# Reading the interface of a minibinder for D-aminoacyl-tRNA deacylase

The starting design is a 71-residue minibinder that lies against a eukaryotic D-aminoacyl-tRNA deacylase, mainly through its first helix and second strand. All structures and binding effects here are computed estimates that only experiments could confirm.

Target sequence: MKAIIQRVKSSSVTVEGEVISEIKQGLMCLIGIGRDDTKEDAEYITRKILNLRLWKNEDGTKNWDRSVQQMDYEILFVSQFTLFAQLKGNKQSYHLAMAPELSKQFYLDFLENAKKSYKPEKIKDGRFGAMMDVQLINDGPVTIQLDSKEK

Starting design: SNDPDMQDIRLEVDYPGMDLDEALEAAGDRFDRYAEQLRAVDSSFTLGFFKRAGEWRAVMEFRAPRSASLQ

This is the structural model for those sequences.
């Protein structure tokens, strides 16, 4: 399971000209689900996203001390199967991505677990399988790339 | 930079043999030491953190006074 985590001042998802979800300060996370992913992979990614120390402490003496949970900030998840893109010459392949008929339910289970592990009102998502316009304002930028298969 | 008394400093550090938690803690500690030594401006901090060729790597950028240097 792959994640691209970006620290943001704000982020939003637009589908068909309508803003369907938005956050202020927090994390925007692109999530890719692989064909061999299990519940354990999803739990690892959730735990890391919730506990990575990406904000300053209260007096500003440490730049990397507070997690998104400790800040009480929001998280926007966006499903992105193209994180499993492989290119050889002019060929594109997504054979390592989980099949669409399986990945939607896997993603919904992942979101439900993230809501239970944190707070339901702090977890936002896009629309699985839709053409989404994802907007963000980086805070930094700070970008963390995770792969549950390469700890 | 629009300020002639300021500079941009880019640093790239590898963390061989470390897992995510170890490497990110080490990167954070190094970031904080460099930010202090450089007297870096808070609003211009950047951090990229990713795994490449089996090793964790951090890319750090600082905006700092031209008089600043690392030891």
């Amino acid at each position: 399971m792959k994640a691209i985590i970006q620290r943001v001042k704000s982020s939003s998802v637009t589908v068909e000209g309508e803003v369907i979800s938005e956050i202020k300060q927090g994390l925007m996370c692109l999530i890719g689900i692989g064909r061999d992913d299990t519940k354990e992979d999803a739990e690892y990614i959730t735990r890391k996203i919730l506990n990575l120390r990406l904000w300053k402490n209260e007096d500003g003496t440490k730049n990397w001390d507070r997690s998104v949970q400790q800040m009480d900030y929001e998280i926007l998840f966006v499903s992105q199967f193209t994180l499993f893109a492989q290119l050889k010459g002019n060929k594109q392949s997504y054979h390592l991505a989980m099949a669409p008929e399986l990945s939607k339910q896997f993603y919904l289970d992942f979101l439900e677990n993230a809501k239970k592990s944190y707070k339901p009102e702090k977890i936002k998502d896009g629309r699985f399988g839709a053409m989404m316009d994802v907007q963000l304002i980086n805070d930094g930028p700070v970008t963390i790339q995770l792969d549950s298969k390469e700890k | 930079s629009n300020d002639p008394d300021m500079q941009d400093i880019r640093l790239e550090v590898d963390y061989p043999g470390m897992d995510l938690d170890e490497a990110l803690e080490a990167a954070g500690d190094r970031f904080d030491r460099y930010a202090e030594q450089l007297r870096a401006v808070d609003s211009s901090f950047t951090l990229g953190f990713f795994k490449r060729a089996g090793e964790w790597r951090a890319v750090m950028e600082f905006r700092a006074p031209r008089s600043a240097s690392l030891q």

On the binder's strand, L47 and F49 form backbone hydrogen bonds with target P141, T143 and Q145. On its helix, L20, L24 and F31 rest against target K48, L146, L52 and W64, while D21 pairs with target K48 and D32 with target N63.

Each variant is made from the best design so far, called the template, and compared with it. Residues belong to the binder unless marked as the target's.

## 1. L20Y/F45E

Helix residue L20 rests on target K48 and L146, while loop residue F45 grazes target N63, G140 and P141. What do tyrosine and glutamate do here?

Result: The variant comes out behind in the prediction, with no reliable placement on the target. The bulky ring or the new charge could be responsible.

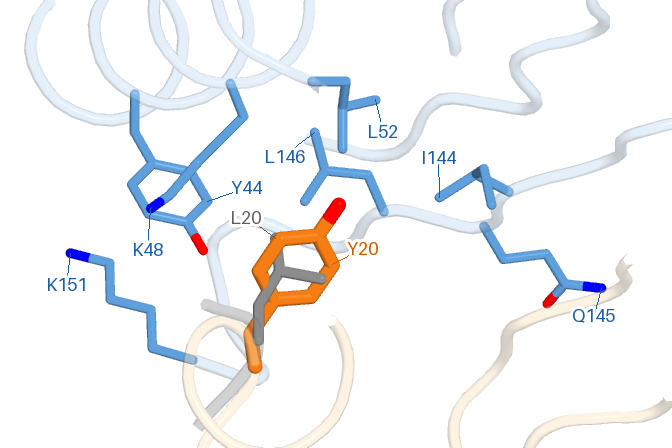
L20Y near target K48, L52 and L146, with the old side chain gray, the new one orange and target residues blue. In every panel, a dashed line is a polar contact in that particular model; the discussion ignores those that don't recur across predictions.

## 2. L47I

Strand residue L47 lies against target W64 and V142. Does it matter where its side chain branches?

Result: Isoleucine comes out behind in the prediction. It keeps the same partners and backbone bonds, so the contacts offer no explanation, though branching next to the backbone may fit less comfortably.

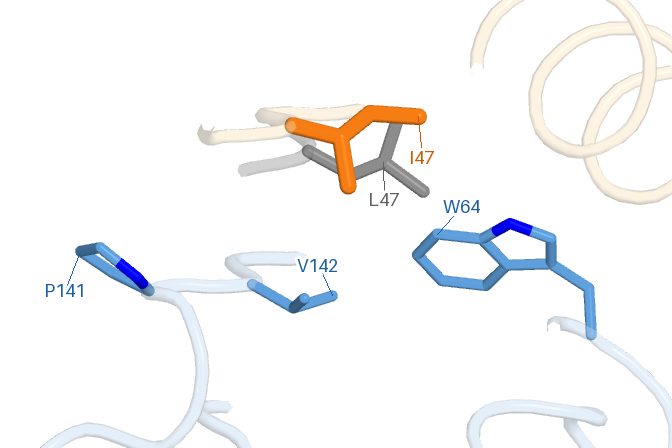
L47I beside target W64, P141 and V142.

## 3. L24V/T46V

L24 on the helix touches target L52, and T46 on the strand touches target P141. What if both become valine?

Result: The prediction is about level, and the template stays. The binder shifts: V24 only skims the target, V46 meets target T143 and Q145, and F45 takes over from L47 at target W64 and P141. The D21 salt bridge disappears, and gains and losses may cancel.

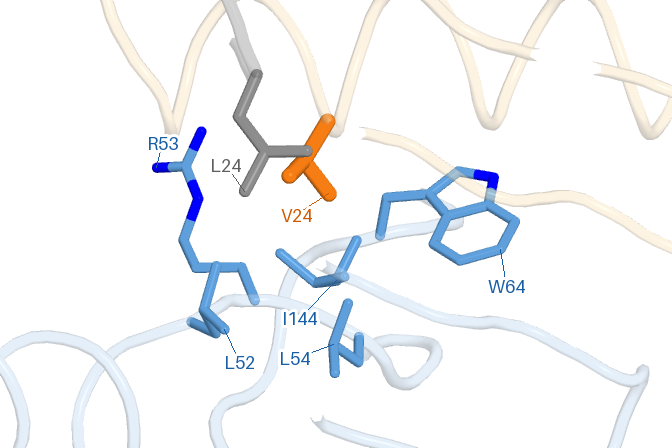
L24V among target L52, L54, W64 and I144.

## 4. G28W/D32V

On the helix, G28 brushes target W64 and D32 hydrogen-bonds to target N63. How do two hydrophobic replacements fare?

Result: This pair falls far behind in the prediction and finds no dependable pose. Tryptophan may crowd target W64, and valine cannot make aspartate's hydrogen bond, but their effects cannot be separated.

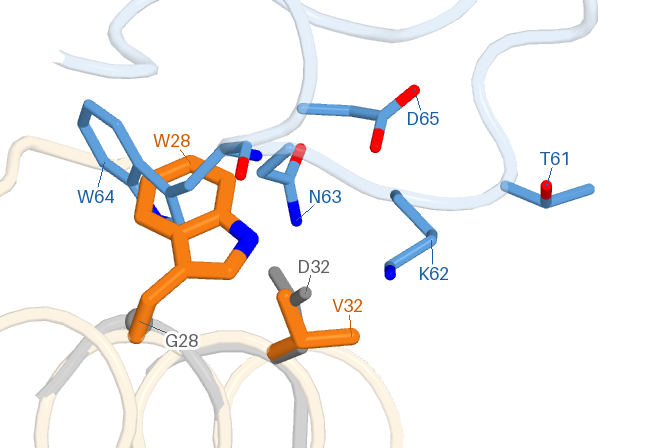
G28W/D32V laid onto the template's pose, near target N63 and W64.

## 5. L20V/D32H

L20 contacts target K48 and L146, and D32 bonds to target N63. What follows from shortening one and making the other histidine?

Result: In the prediction, the variant comes out behind. V20 loses target L146, while H32 leaves target N63 for target K62 and the backbone of target T61. From this variant alone, either change could carry the cost.

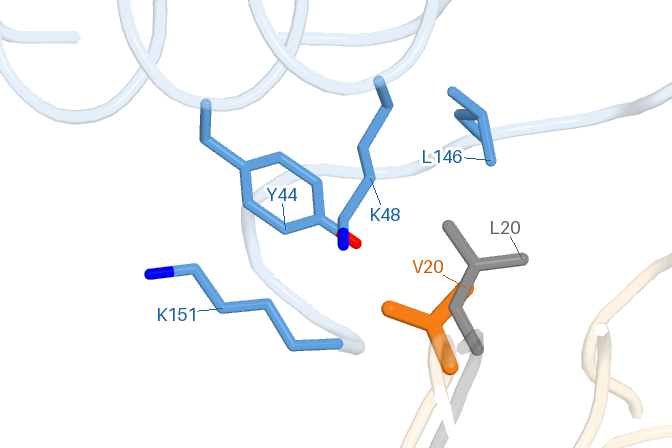
L20V near target Y44, K48 and L146.

## 6. D42Y/L47Y

Loop residue D42 forms a salt bridge with target K56, and L47 sits against target W64 and V142. What happens with tyrosine at both?

Result: The variant roughly ties in the prediction and is not kept. Y42 trades the salt bridge for packing on target K56 and N63, Y47 also reaches target I144, and K51 loses its bond to target E150. Position 47 appears to have room for a ring.

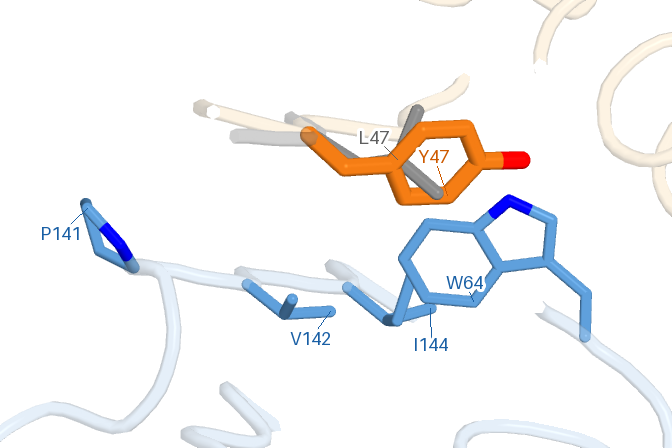
L47Y beside target W64, V142 and I144.

## 7. F31Y

Helix residue F31 leans on target W64. What does adding a hydroxyl do?

Result: Little changes in the prediction, so F31 stays. Tyrosine touches the same tryptophan, which suggests that the shared ring makes the contact and the hydroxyl adds little.

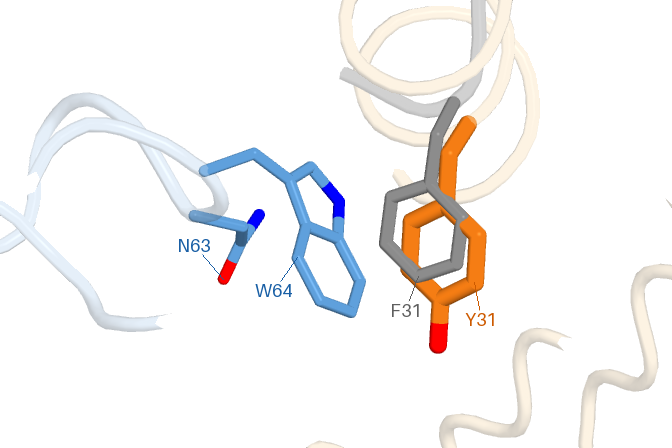
F31Y near target N63 and W64.

## 8. L70F

L70, in a loop near the binder's end, has no lasting contact with the target. Does phenylalanine make a difference?

Result: The two designs come out about even in the prediction, and the template stands. F70 finds no steady partner either, probably because it lies away from the interface.

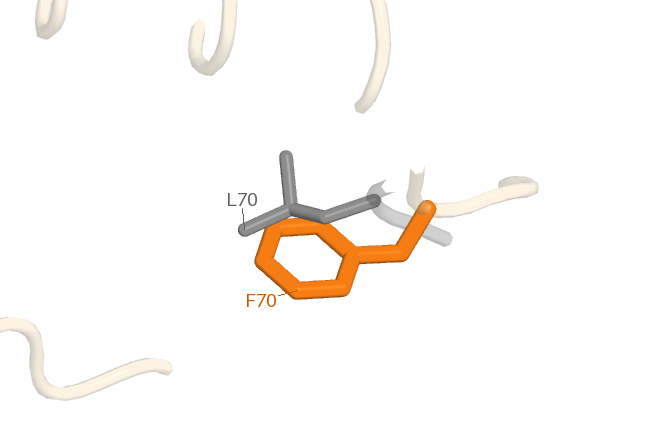
L70F, with no target residue close enough to draw.

## 9. L47V/K51Y

On the strand, L47 touches target W64 and V142, while K51 hydrogen-bonds to the backbone of target E150 and K151. How do valine and tyrosine compare?

Result: They come out far behind in the prediction, leaving the pose uncertain. Valine branches next to the backbone, as isoleucine does, and may share its difficulty, although losing the lysine could also matter.

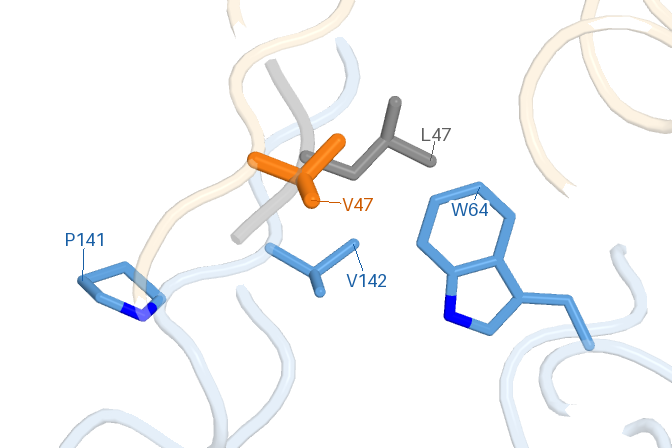
L47V beside target W64, P141 and V142.

## 10. L24R/A35G

L24 meets target L52, while A35, further along the helix, has no steady target partner. What do arginine and glycine bring?

Result: The prediction puts this variant far behind, with no trustworthy placement. Arginine may push a charge into a largely hydrophobic patch, and glycine may loosen the helix.

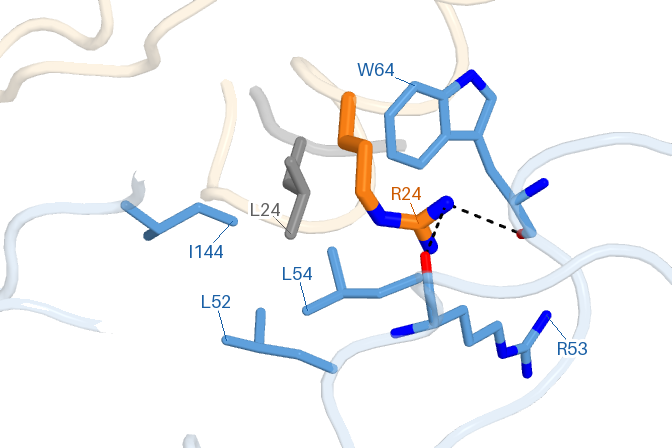
L24R among target L52, R53, L54 and W64.

## 11. T46S

T46 rests against target P141, beside the strand's backbone bonds. What does removing its methyl group do?

Result: Serine comes out ahead in the prediction, and T46S enters the template. S46 still touches target P141, F45 settles against target G140, and K51 loses its bond to target E150. A smaller residue may let this end of the strand seat more easily.

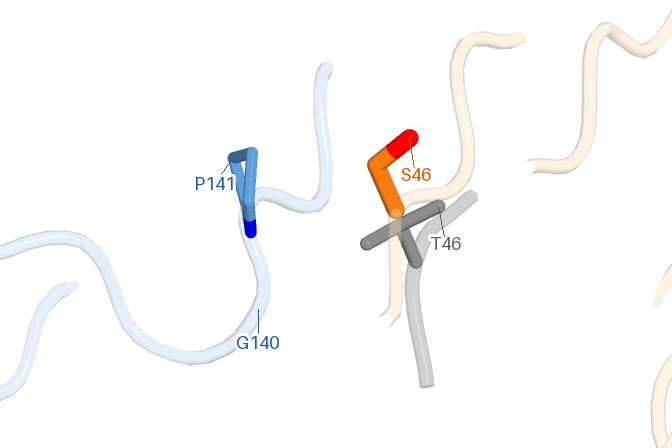
T46S next to target G140 and P141.

## 12. L20E/D32M

In this template, L20 touches target K48, L52 and L146, and D32 hydrogen-bonds to target N63 and W64. What if the first gains a charge and the second loses one?

Result: The variant lands far behind in the prediction and cannot be placed with confidence. Glutamate probably suits the target's leucines poorly, and methionine cannot replace aspartate's hydrogen bonds, so either could contribute.

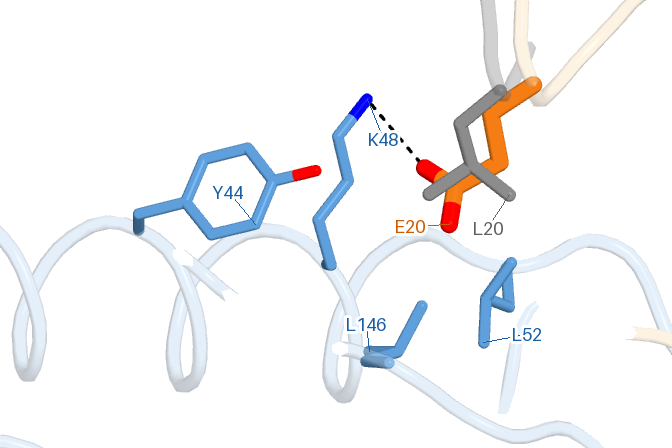
L20E near target K48, L52 and L146.

## 13. D21E/G48T

Helix residue D21 forms a salt bridge with target K48, while strand residue G48 hardly reaches target T143. What comes of enlarging both?

Result: The pair comes out ahead in the prediction, and both mutations carry forward. E21 keeps the bridge and T48 rests on target T143, though F31 and F45 ease off target W64 and G140, respectively. Threonine favors strands far more than glycine does, a plausible benefit that this variant does not isolate.

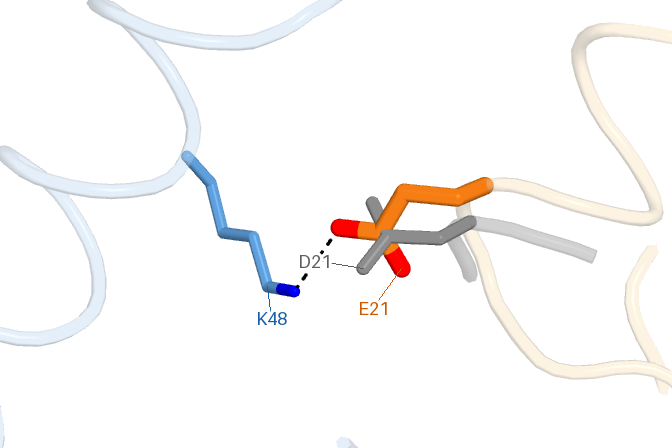
D21E beside target K48.

## 14. F45A/F49L

F45 now only brushes target G140 and P141. F49 lies on target I144 and shares backbone bonds with target T143 and Q145. What happens without these rings?

Result: The prediction places the variant ahead, making it the template. A45 and L49 keep their predecessors' contacts, and L24 gains target L54. Less bulk may let the helix settle, though neither mutation can be credited alone.

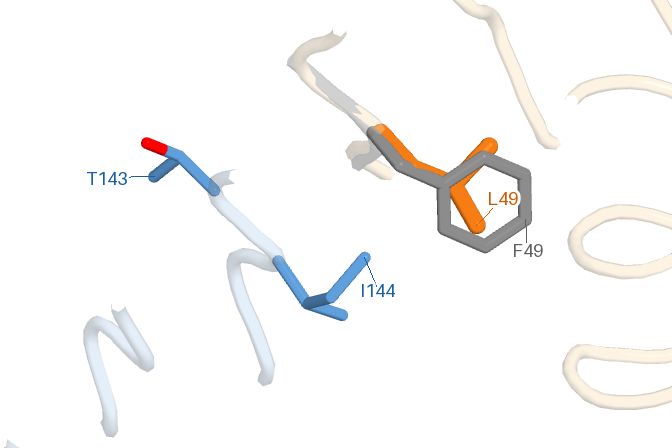
F49L beside target T143 and I144.

## 15. S43V/S46L

Loop residue S43 skims target G140, and S46 touches target P141. How do larger, nonpolar side chains fare?

Result: They come out behind in the prediction. V43 has no lasting target contact, and L46 reaches nothing beyond target P141. This fits a preference for a small residue at 46, although S43V may share the cost.

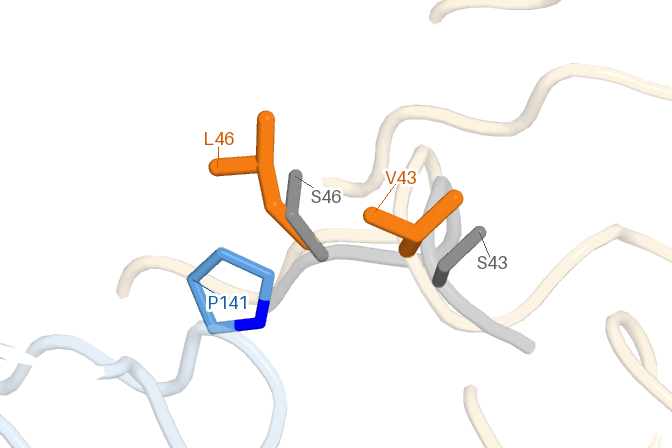
S43V/S46L with target P141.

## 16. L20V

L20 still contacts target K48, L52 and L146. What does valine do on its own?

Result: It comes out about level in the prediction, and leucine stays. V20 loses target L146, while L24 picks up target W64. This tolerance points toward D32H as the liability in variant 5, though the template has since changed.

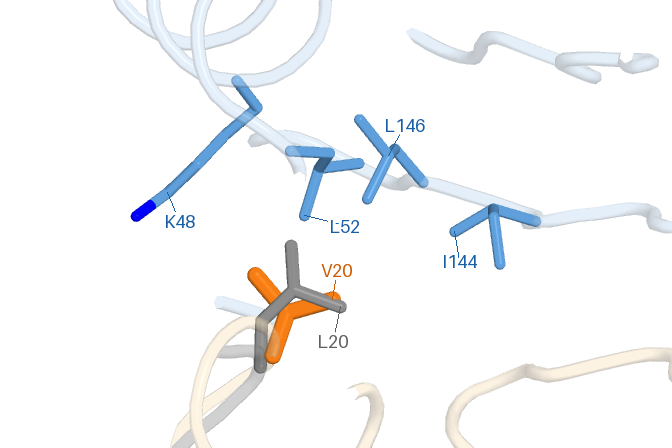
L20V among target K48, L52, I144 and L146.

## 17. L20V/E21D

L20 lies against target K48, L52 and L146, and E21 pairs with that same lysine. What if both are shortened?

Result: The prediction shows a near tie, leaving the template unchanged. V20 again gives up target L146, and D21 keeps the salt bridge. Either acid seems to serve, which suggests that G48T matters more in variant 13.

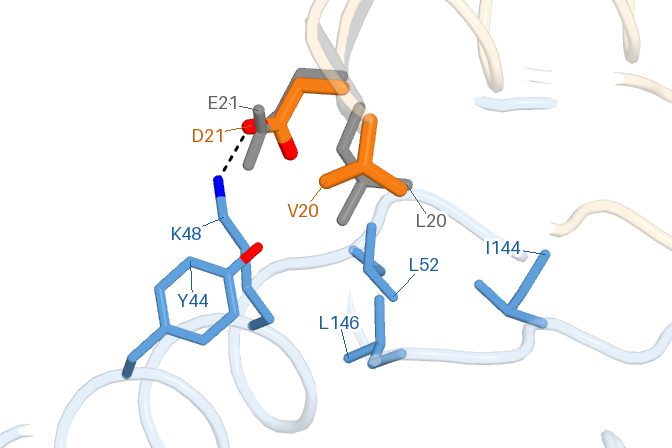
L20V/E21D near target K48, L52 and L146.

## 18. D32E/S46I

D32 hydrogen-bonds to target N63 and W64, and S46 sits on target P141. How do a longer acid and a branched hydrophobic residue compare?

Result: Together they come out behind in the prediction. E32 touches both partners but loses the hydrogen bond to target N63, while I46 stays on target P141. The lost bond, the bulk at 46, or both may explain it.

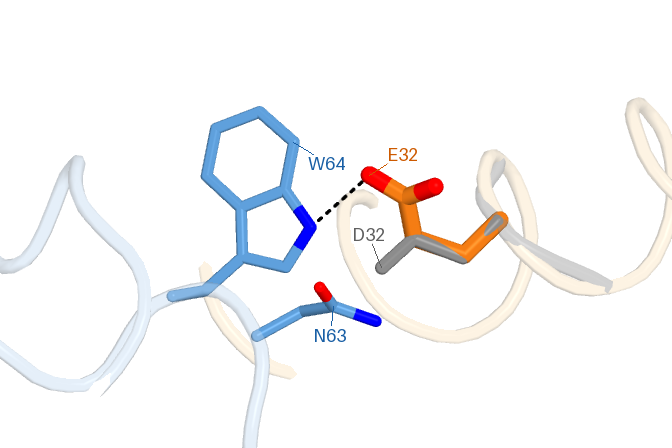
D32E beside target N63 and W64.

## What this target wants from a binder

The best design is variant 14, which carries D21E/F45A/T46S/G48T/F49L. It comes out far ahead of the start in the prediction, with a confidently modelled interface.

Final design: SNDPDMQDIRLEVDYPGMDLEEALEAAGDRFDRYAEQLRAVDSSASLTLFKRAGEWRAVMEFRAPRSASLQ

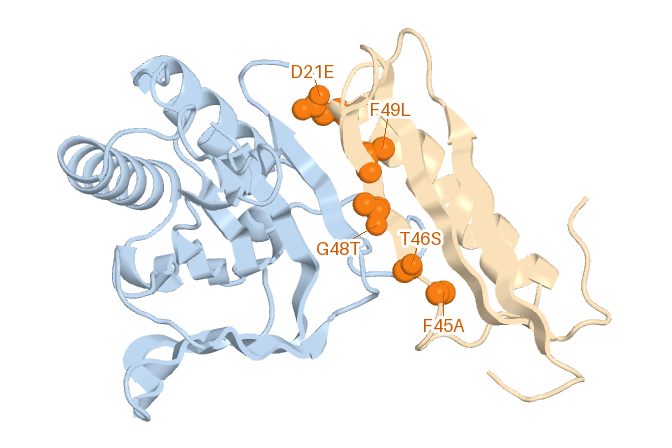
The final complex, with the target pale blue, the binder pale orange and side chains that differ from the start as orange spheres.

The predictions favor a strand whose backbone, at positions 47 and 49, pairs with target P141, T143 and Q145. Along it, they favor a small serine at 46 against target P141 and leucine at 47 against target W64, with tyrosine apparently tolerated there. Threonine at 48 and leucine at 49 cover target T143 and I144, though each arrives with a second mutation. F50 and K51 extend the contact to target Q145, E150 and K151.

On the helix, they favor aliphatic residues at 20 and 24 around target L52, either acid at 21 facing target K48, and aspartate at 32 bonding to target N63 and W64. In the final model, E25 also forms a salt bridge with target K62, and the backbone of G28 hydrogen-bonds to target W64.

The clearest thing to avoid is isoleucine at 47. Evidence from paired mutations is less certain, but it also argues against valine at 47, large hydrophobic residues at 46 or 28, charges at 20 or 24, tyrosine at 20, and replacing D32.